The chemical problem at this site on a DUF721 domain-containing protein was how to cover a largely helical surface on which methionines, leucines and isoleucines lay among charged and polar side chains. A binder had to bury the greasy parts without leaving the polar groups stripped of water and unpaired. All structures and binding effects here were computed, and none has been tested experimentally.

Target sequence: MGEYSLGDALKYFLNHSKLKGYIQALQIEDVWEQIMGKTIAKYTEKIQIQGKTLFISTSMAPLKQELLYQKENIIKRVNETLGENTINNVVIQ

Starting antibody Fv: VH: EVQLQQSGAELVKPGASVKISCKASGYTFAFTESNWVKQSRGKSLEWIGYIFNYDADTNYNQRFKGKATLTVDKSSSTAYIQLNSLTSEDSAVYYCARNAFFLGDRMGYWGQGTSVTVSS VL: DIVMTQTTSSLSASLGDRVTISCRASQDITLKFNWYQQKPDGTVKLLLYYNYLLMSGVPSRFSGSGSGTDYSLTISNLEPEDIATYYCQQPLGDVETFGGGTKLEIK

Folding the sequences together gives this model.
Amino acid sequence: MGEYSLGDALKYFLNHSKLKGYIQALQIEDVWEQIMGKTIAKYTEKIQIQGKTLFISTSMAPLKQELLYQKENIIKRVNETLGENTINNVVIQ
Amino acid sequence: EVQLQQSGAELVKPGASVKISCKASGYTFAFTESNWVKQSRGKSLEWIGYIFNYDADTNYNQRFKGKATLTVDKSSSTAYIQLNSLTSEDSAVYYCARNAFFLGDRMGYWGQGTSVTVSS
Amino acid sequence: DIVMTQTTSSLSASLGDRVTISCRASQDITLKFNWYQQKPDGTVKLLLYYNYLLMSGVPSRFSGSGSGTDYSLTISNLEPEDIATYYCQQPLGDVETFGGGTKLEIK
């Protein structure tokens, strides 16, 4: 049985909706926790998408350094979750 | 690749305590959680709790509060579980498991397990 | 606590078979659902997360399906290395819980 789940169908709809920008902004905090876990999300002070850029803020310097190292993987995982071409850049503040 | 190596099997008497170690090798210990899971002979896996390796913040399954104490030594990338006031019901295999960067709260890496046998 | 129920505790199948292992959650877990494999020697691996996403190195003959409270793991074209016990698990609740396990044996 090779059918899409309900979650996959909803993701497809959101990617092709004119509401995509607003829904992505509301979803990114949940997606971040899904990808990184509750603990890293706790130490993430702010996260948002503007245009095709993901902005991540943390005052924890070792975490900031690791996130900088992992930019390409962050782009990959966010796009896998929210839809291809959602972001193409990450800025860590 | 992340690997978790646990300390060896324990044979102990009722009332004793044991401390099991779980040493991580590979990258990034500090920003992950070390989970502990119990499996009694012929039974399912039972989650004990986790410890955040960076700051030692803990979250316990209520059923194991007072029985288990989780600690971590960041400098050696080693997590520990101490089991107190042992009874035959504590005889089990104990696993450490942890997430990794990009696995969220999922237990992607598991230690080999440590057998604890409590006998009189 | 969220109770995870695997009603089939063991099953036997032949090499090349397609088998399906079911798991039911006591409440909607919104696809936050994982499958683990435990080999006879005790080795445990995460197979699938979020119900249908394969861990790296897991063969494509493993697949997940379901939503809400009802989930399944399917193994197509059963191979000898698939002899194991399979556990479902949810990390959503304050207490993470596993199903009772389904032991897969090959005749």
């Amino acid at each position: 049985m090779g059918e899409y789940s309900l979650g996959d169908a909803l993701k497809y709809f959101l990617n092709h909706s004119k509401l995509k920008g607003y829904i992505q902004a509301l979803q990114i905090e949940d997606v971040w926790e899904q990808i990184m876990g509750k603990t890293i999300a706790k130490y993430t002070e702010k996260i948002q998408i503007q245009g095709k850029t993901l902005f991540i803020s943390t005052s924890m310097a070792p975490l900031k350094q690791e996130l900088l190292y992992q930019k390409e993987n962050i782009i990959k995982r966010v796009n896998e979750t929210l839809g291809e071409n959602t972001i193409n850049n990450v800025v860590i503040q | 690749e992340v690997q978790l190596q646990q300390s060896g099997a324990e044979l102990v008497k009722p009332g004793a305590s044991v401390k099991i170690s779980c040493k991580a090798s590979g990258y990034t210990f500090a920003f992950t959680e070390s989970n502990w899971v119990k499996q009694s002979r012929g039974k399912s896996l039972e989650w004990i709790g986790y410890i955040f390796n960076y700051d030692a913040d803990t979250n316990y399954n209520q059923r194991f509060k007072g029985k288990a104490t989780l600690t971590v030594d960041k400098s050696s990338s080693t997590a520990y579980i101490q089991l107190n006031s042992l009874t035959s019901e504590d005889s089990a295999v104990y696993y450490c498991a942890r997430n990794a960067f990009f696995l969220g709260d999922r237990m992607g890496y598991w230690g080999q397990g440590t057998s604890v046998t409590v006998s009189s | 606590d969220i109770v995870m129920t695997q009603t089939t505790s063991s099953l036997s199948a032949s090499l090349g078979d397609r088998v399906t292992i079911s798991c039911r959650a006591s409440q909607d877990i919104t696809l936050k659902f994982n499958w683990y494999q435990q080999k006879p020697d005790g080795t445990v691996k995460l197979l699938l997360y979020y119900n249908y996403l394969l861990m790296s190195g897991v063969p494509s003959r493993f697949s997940g399906s379901g939503s809400g409270t009802d989930y399944s793991l399917t193994i197509s074209n059963l191979e000898p290395e698939d002899i194991a016990t399979y556990y479902c698990q949810q990390p959503l609740g304050d207490v993470e819980t596993f199903g009772g396990g389904t032991k897969l044996e090959i005749k």

Antibody residues are marked HC or LC, for heavy or light chain, and numbered sequentially along each chain; unmarked residues are the target's. Each mutant was made from the best design so far, the parent, and compared with it.

The first mutation, HC D55N, replaced a CDR-H2 aspartate that hydrogen-bonded to Y43. It was predicted to strengthen binding and became the parent. Asparagine kept the bond, while HC F31 gained contact with E66 and HC F52 with I40. A neutral amide apparently sufficed for the tyrosine hydroxyl, and may have eased the crowding of charge near HC D57.

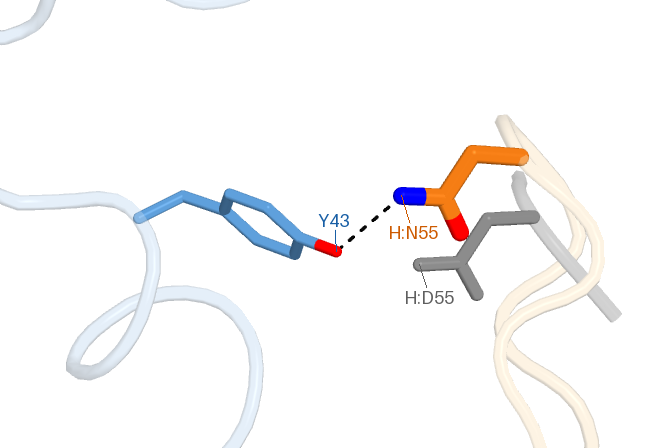
HC D55N beside Y43, with the old side chain gray, the new one orange and the target blue. Each close-up shows one of several predicted models, with close polar atoms joined by dashes; the text counts only contacts that most of the models share.

HC E33D shortened a CDR-H1 glutamate that lay against T39 and hydrogen-bonded to it. This was a predicted gain and was carried forward. The contacts were unchanged and did not explain it, though a shorter side chain may lose less freedom in making the same bond.

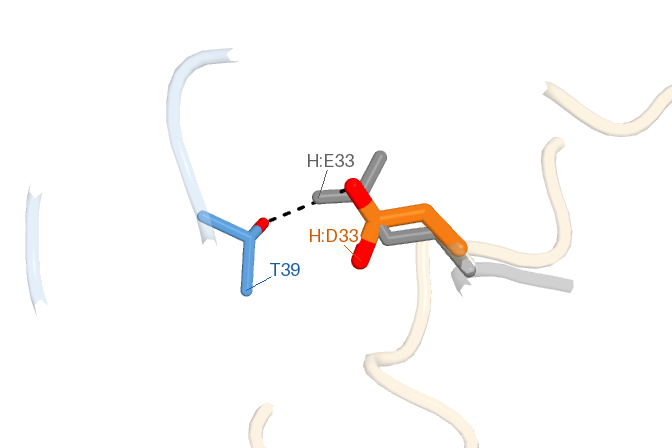
HC E33D beside T39.

HC D33L then replaced that partner of T39, together with HC G104N in CDR-H3, where glycine made a main-chain hydrogen bond with I35. The mutant was far less likely to bind, by the model. No reliable placement emerged. Leucine cannot hydrogen-bond through its side chain, and asparagine might crowd a close backbone approach, but the two effects could not be separated.

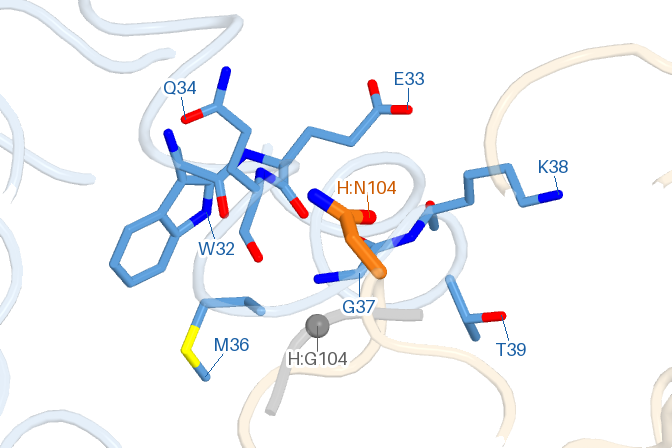
HC G104N overlaid on the parent's pose, near W32, E33, Q34, M36, G37, K38 and T39.

LC G93S added a hydroxyl in CDR-L3, where glycine only grazed K38. Predicted binding was essentially unchanged, and the parent stayed. The antibody settled somewhat differently, but serine remained just as marginal a contact.

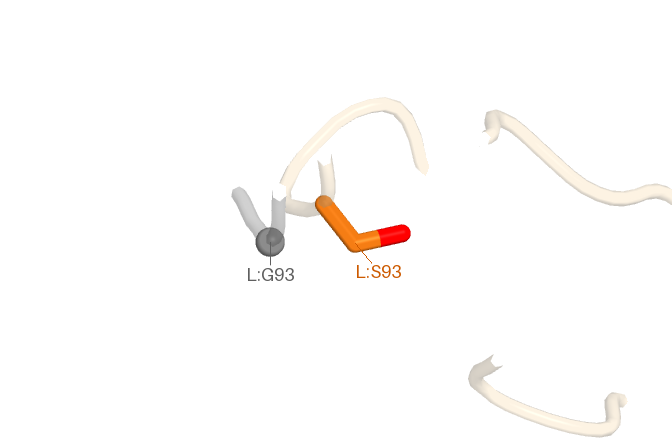
LC G93S, with no target residue close enough to draw.

HC Y50S removed a ring that brushed K38 and T39, and the accompanying HC F102P removed one that lay across I35, M36, Q70, N73, I74 and R77. The pair produced a large predicted loss. The complex could not be modelled with confidence. Proline may have distorted CDR-H3, or serine may have left a cavity beneath the binding loops.

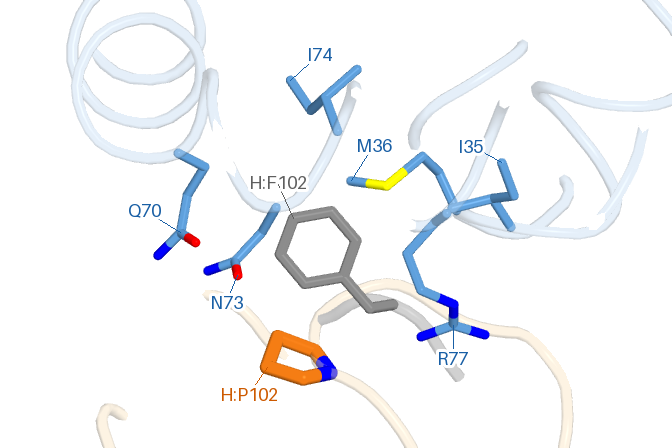
HC F102P overlaid on the parent's pose, among I35, M36, Q70, N73, I74 and R77.

HC F102L changed that same broadly engaged phenylalanine on its own. The mutant was about as likely to bind as the parent, by the model, and was not kept. Leucine no longer reached Q70 or I74, but held I35, M36 and N73, and its backbone hydrogen-bonded to R77. The patch seemed to accept a hydrophobic side chain without needing a ring.

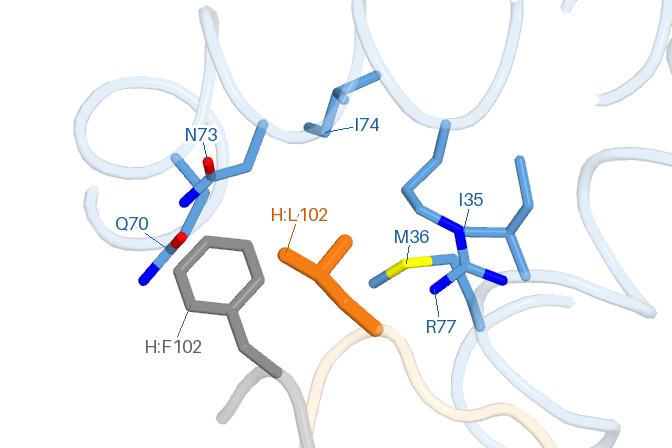
HC F102L among I35, M36, Q70, N73, I74 and R77.

HC F31Y, HC F52Y and HC D57N came together. HC F31 had rested on P62, L63 and E66, and HC F52 on T39, I40 and Y43, while HC D57 formed a salt bridge with K42 and a hydrogen bond with Y43. The combination was predicted to weaken binding severely. With no trustworthy complex to inspect, buried hydroxyls and the loss of the charge pair were both plausible causes.

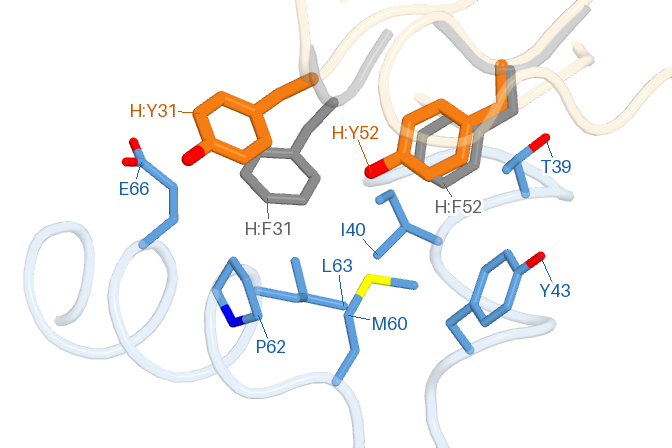
HC F31Y and HC F52Y overlaid on the parent's pose, near T39, I40, Y43, M60, P62, L63 and E66.

Another mutant combined HC F102M, at the patch around M36, with HC D105Y and LC P91T. HC D105 had lain against G37 and K38, hydrogen-bonding to the K38 backbone but sitting near the similarly charged E33; LC P91 bonded to K38 through its main chain. Predicted binding hardly moved, so the parent stood.

Methionine contacted M36, N73 and I74, tyrosine found no stable partner, and threonine kept the main-chain bond. The salt bridge from HC D57 to K42 disappeared, while HC F31 reached I40 and M60 and the LC G93 backbone bonded to K38. Gains and losses may have cancelled.

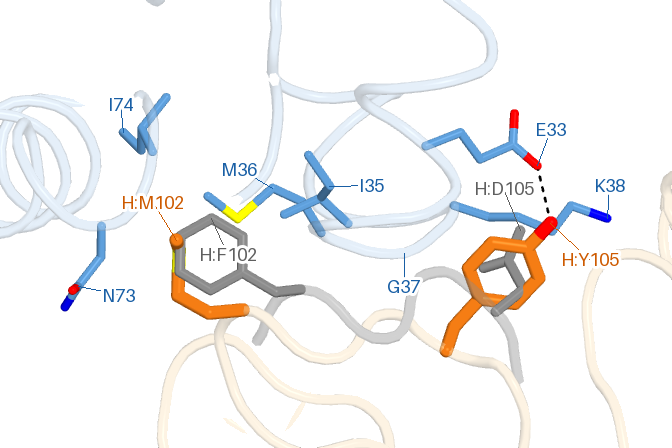
HC F102M and HC D105Y near E33, I35, M36, G37, K38, N73 and I74, with the parent overlaid on the new pose.

HC F52Y, at the ring covering T39, I40 and Y43, was next paired with LC P91E, at the proline whose backbone bonded to K38. The result was a predicted loss. The antibody moved, tyrosine ended up against K38, and glutamate had no lasting contact. HC D33 gained a salt bridge to K38 and HC F31 reached I40 and M60, but HC D33 lost its packing against T39, HC Y54 left P62, and HC D57 lost its bond to Y43. Both mutants containing HC F52Y had fared poorly, casting suspicion on the hydroxyl without isolating it.

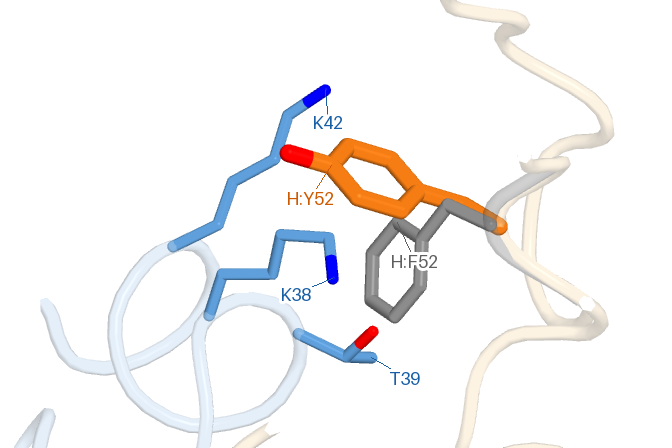
HC F52Y near K38, T39 and K42, with the parent overlaid on the new pose.

LC G93W put a large ring where glycine skimmed K38. There was no appreciable predicted gain or loss, and it was set aside. Tryptophan did lie against the lysine, but with serine also neutral, this position looked permissive.

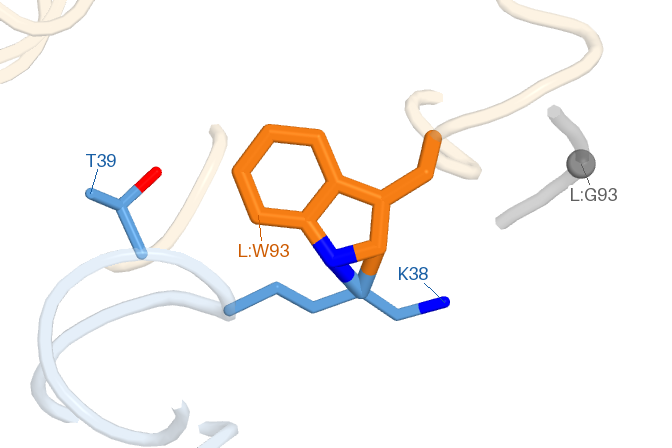
LC G93W near K38 and T39, with the parent overlaid on the new pose.

LC L92Y and LC E96F placed aromatics in CDR-L3, replacing a leucine with no consistent target contact and a glutamate salt-bridged to K38. This mutant was more likely to bind, by the model, and became the parent. The antibody repositioned, the LC Y92 backbone hydrogen-bonded to K38, and LC F96 touched the lysine lightly. The salt bridge was evidently dispensable here, perhaps because the reseated loop offered a main-chain partner instead. Neither mutation could be credited alone.

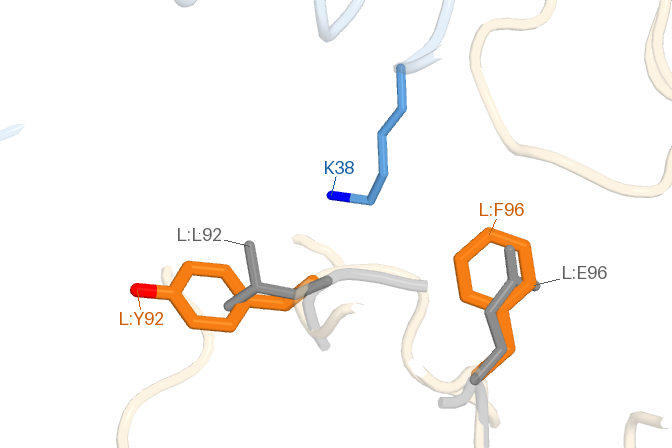
LC L92Y and LC E96F around K38, with the parent overlaid on the new pose.

HC F101I replaced a CDR-H3 ring that spanned M36, E66, L67 and Q70. Binding was predicted to stay about level, and phenylalanine was retained. Isoleucine kept only E66, while LC T30 gained a hydrogen bond to Y22. That bond may have compensated, but the contacts did not clearly explain the tolerance.

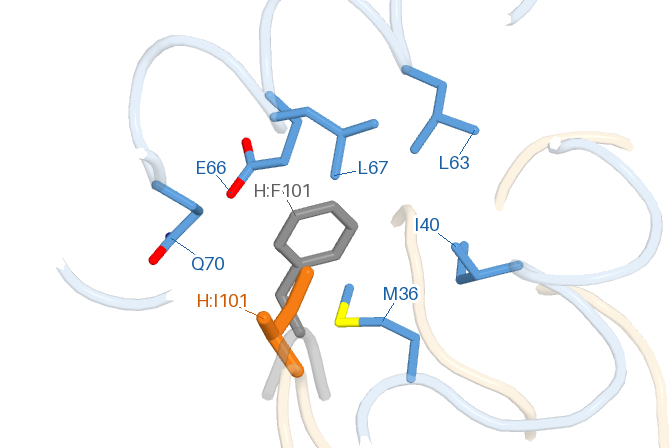
HC F101I near M36, I40, L63, E66, L67 and Q70.

HC G104N returned by itself, at the glycine whose main chain paired with I35. It was predicted to weaken binding. The asparagine backbone bonded to M36 instead, HC L103 took over the bond to I35, and HC F101 reached L63, but HC D105 lost both its packing and its hydrogen bond with K38. The added side chain probably pushed the loop out of register, which could also have contributed to the larger loss alongside HC D33L.

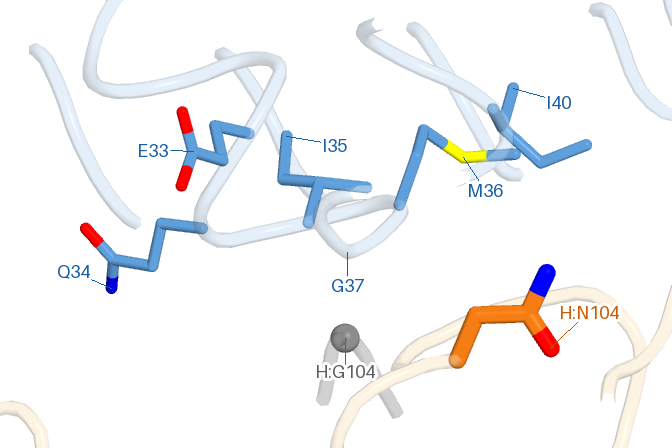
HC G104N near E33, Q34, I35, M36, G37 and I40.

HC F31L exchanged the CDR-H1 ring on P62, L63 and E66 for a smaller aliphatic group. The model gave a predicted gain, and this became the parent. Leucine kept L63 and E66 but gave up P62, and HC F101 now touched L63 as well. The smaller residue may have let the two loops fit together better against this helix.

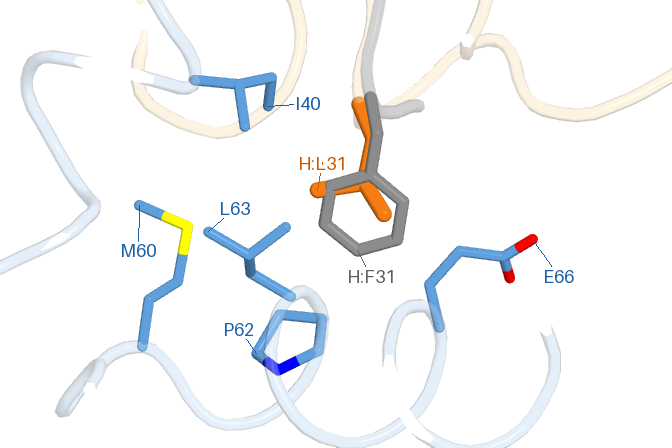
HC F31L near I40, M60, P62, L63 and E66.

HC L103Q made a CDR-H3 residue polar where it had only fleeting contact with I35. Predicted binding was much the same, and leucine stayed. Glutamine hydrogen-bonded to E3, near the target's N-terminus, where a probably exposed bond would gain little over water.

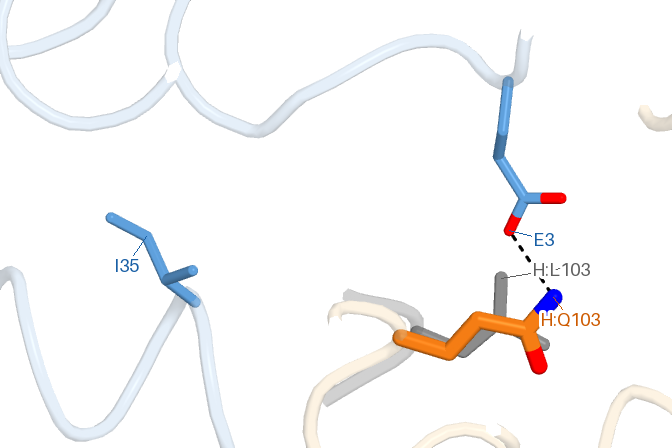
HC L103Q with E3 and I35, the parent overlaid on the new pose.

LC P91T, LC G93S and LC D94T altered CDR-L3 together. The proline backbone had bonded to K38, the glycine had grazed it, and the aspartate had no regular partner. The set was predicted to strengthen binding and was kept. LC T91 preserved the bond, LC S93 stayed peripheral, and LC T94 now leaned against K38, although HC F52 lost I40. Closer enclosure of the lysine was a plausible reason. The first two mutations had appeared in neutral mutants, but in an earlier parent, so LC D94T could not take sole credit.

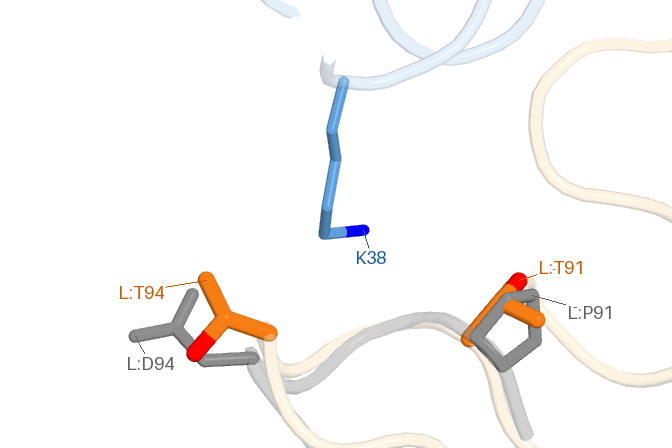
LC P91T and LC D94T around K38, with the parent overlaid on the new pose.

That mutant was the best overall, with a confidently modelled interface and a large predicted gain over the start. It carried HC F31L, E33D and D55N, and LC P91T, L92Y, G93S, D94T and E96F.

Final design: VH: EVQLQQSGAELVKPGASVKISCKASGYTFALTDSNWVKQSRGKSLEWIGYIFNYNADTNYNQRFKGKATLTVDKSSSTAYIQLNSLTSEDSAVYYCARNAFFLGDRMGYWGQGTSVTVSS VL: DIVMTQTTSSLSASLGDRVTISCRASQDITLKFNWYQQKPDGTVKLLLYYNYLLMSGVPSRFSGSGSGTDYSLTISNLEPEDIATYYCQQTYSTVFTFGGGTKLEIK

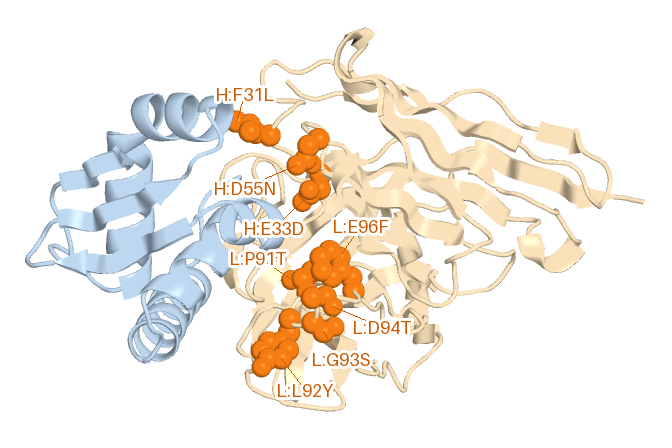
The final complex, with the target pale blue, the antibody pale orange and the changed side chains as orange spheres.

The predictions favored hydrophobic cover over the helices, with leucine at HC 31 against L63 and E66, and phenylalanines at HC 101 and HC 102 spanning M36, L67, Q70 and I74. Smaller hydrophobic residues were tolerated at either of those CDR-H3 positions. Around T39, K42 and Y43, the favored arrangement was a short acid at HC 33, phenylalanine at HC 52, a neutral amide at HC 55 and a salt-bridging aspartate at HC 57.

They also favored glycine at HC 104, letting the main chain pair with I35, and a snug enclosure for K38. In the final model, that lysine had backbone hydrogen bonds from LC T91 and LC Y92, packing from LC T94 and LC F96, and a salt bridge from HC D105. Extra contacts at LC 93 or HC 103 brought no predicted benefit alone.

The clearest thing to avoid was asparagine at HC 104. Leucine at HC 33, serine at HC 50, proline at HC 102, tyrosine at HC 31 or HC 52, asparagine at HC 57 and glutamate at LC 91 also warranted caution, although their predicted losses were seen only in combination.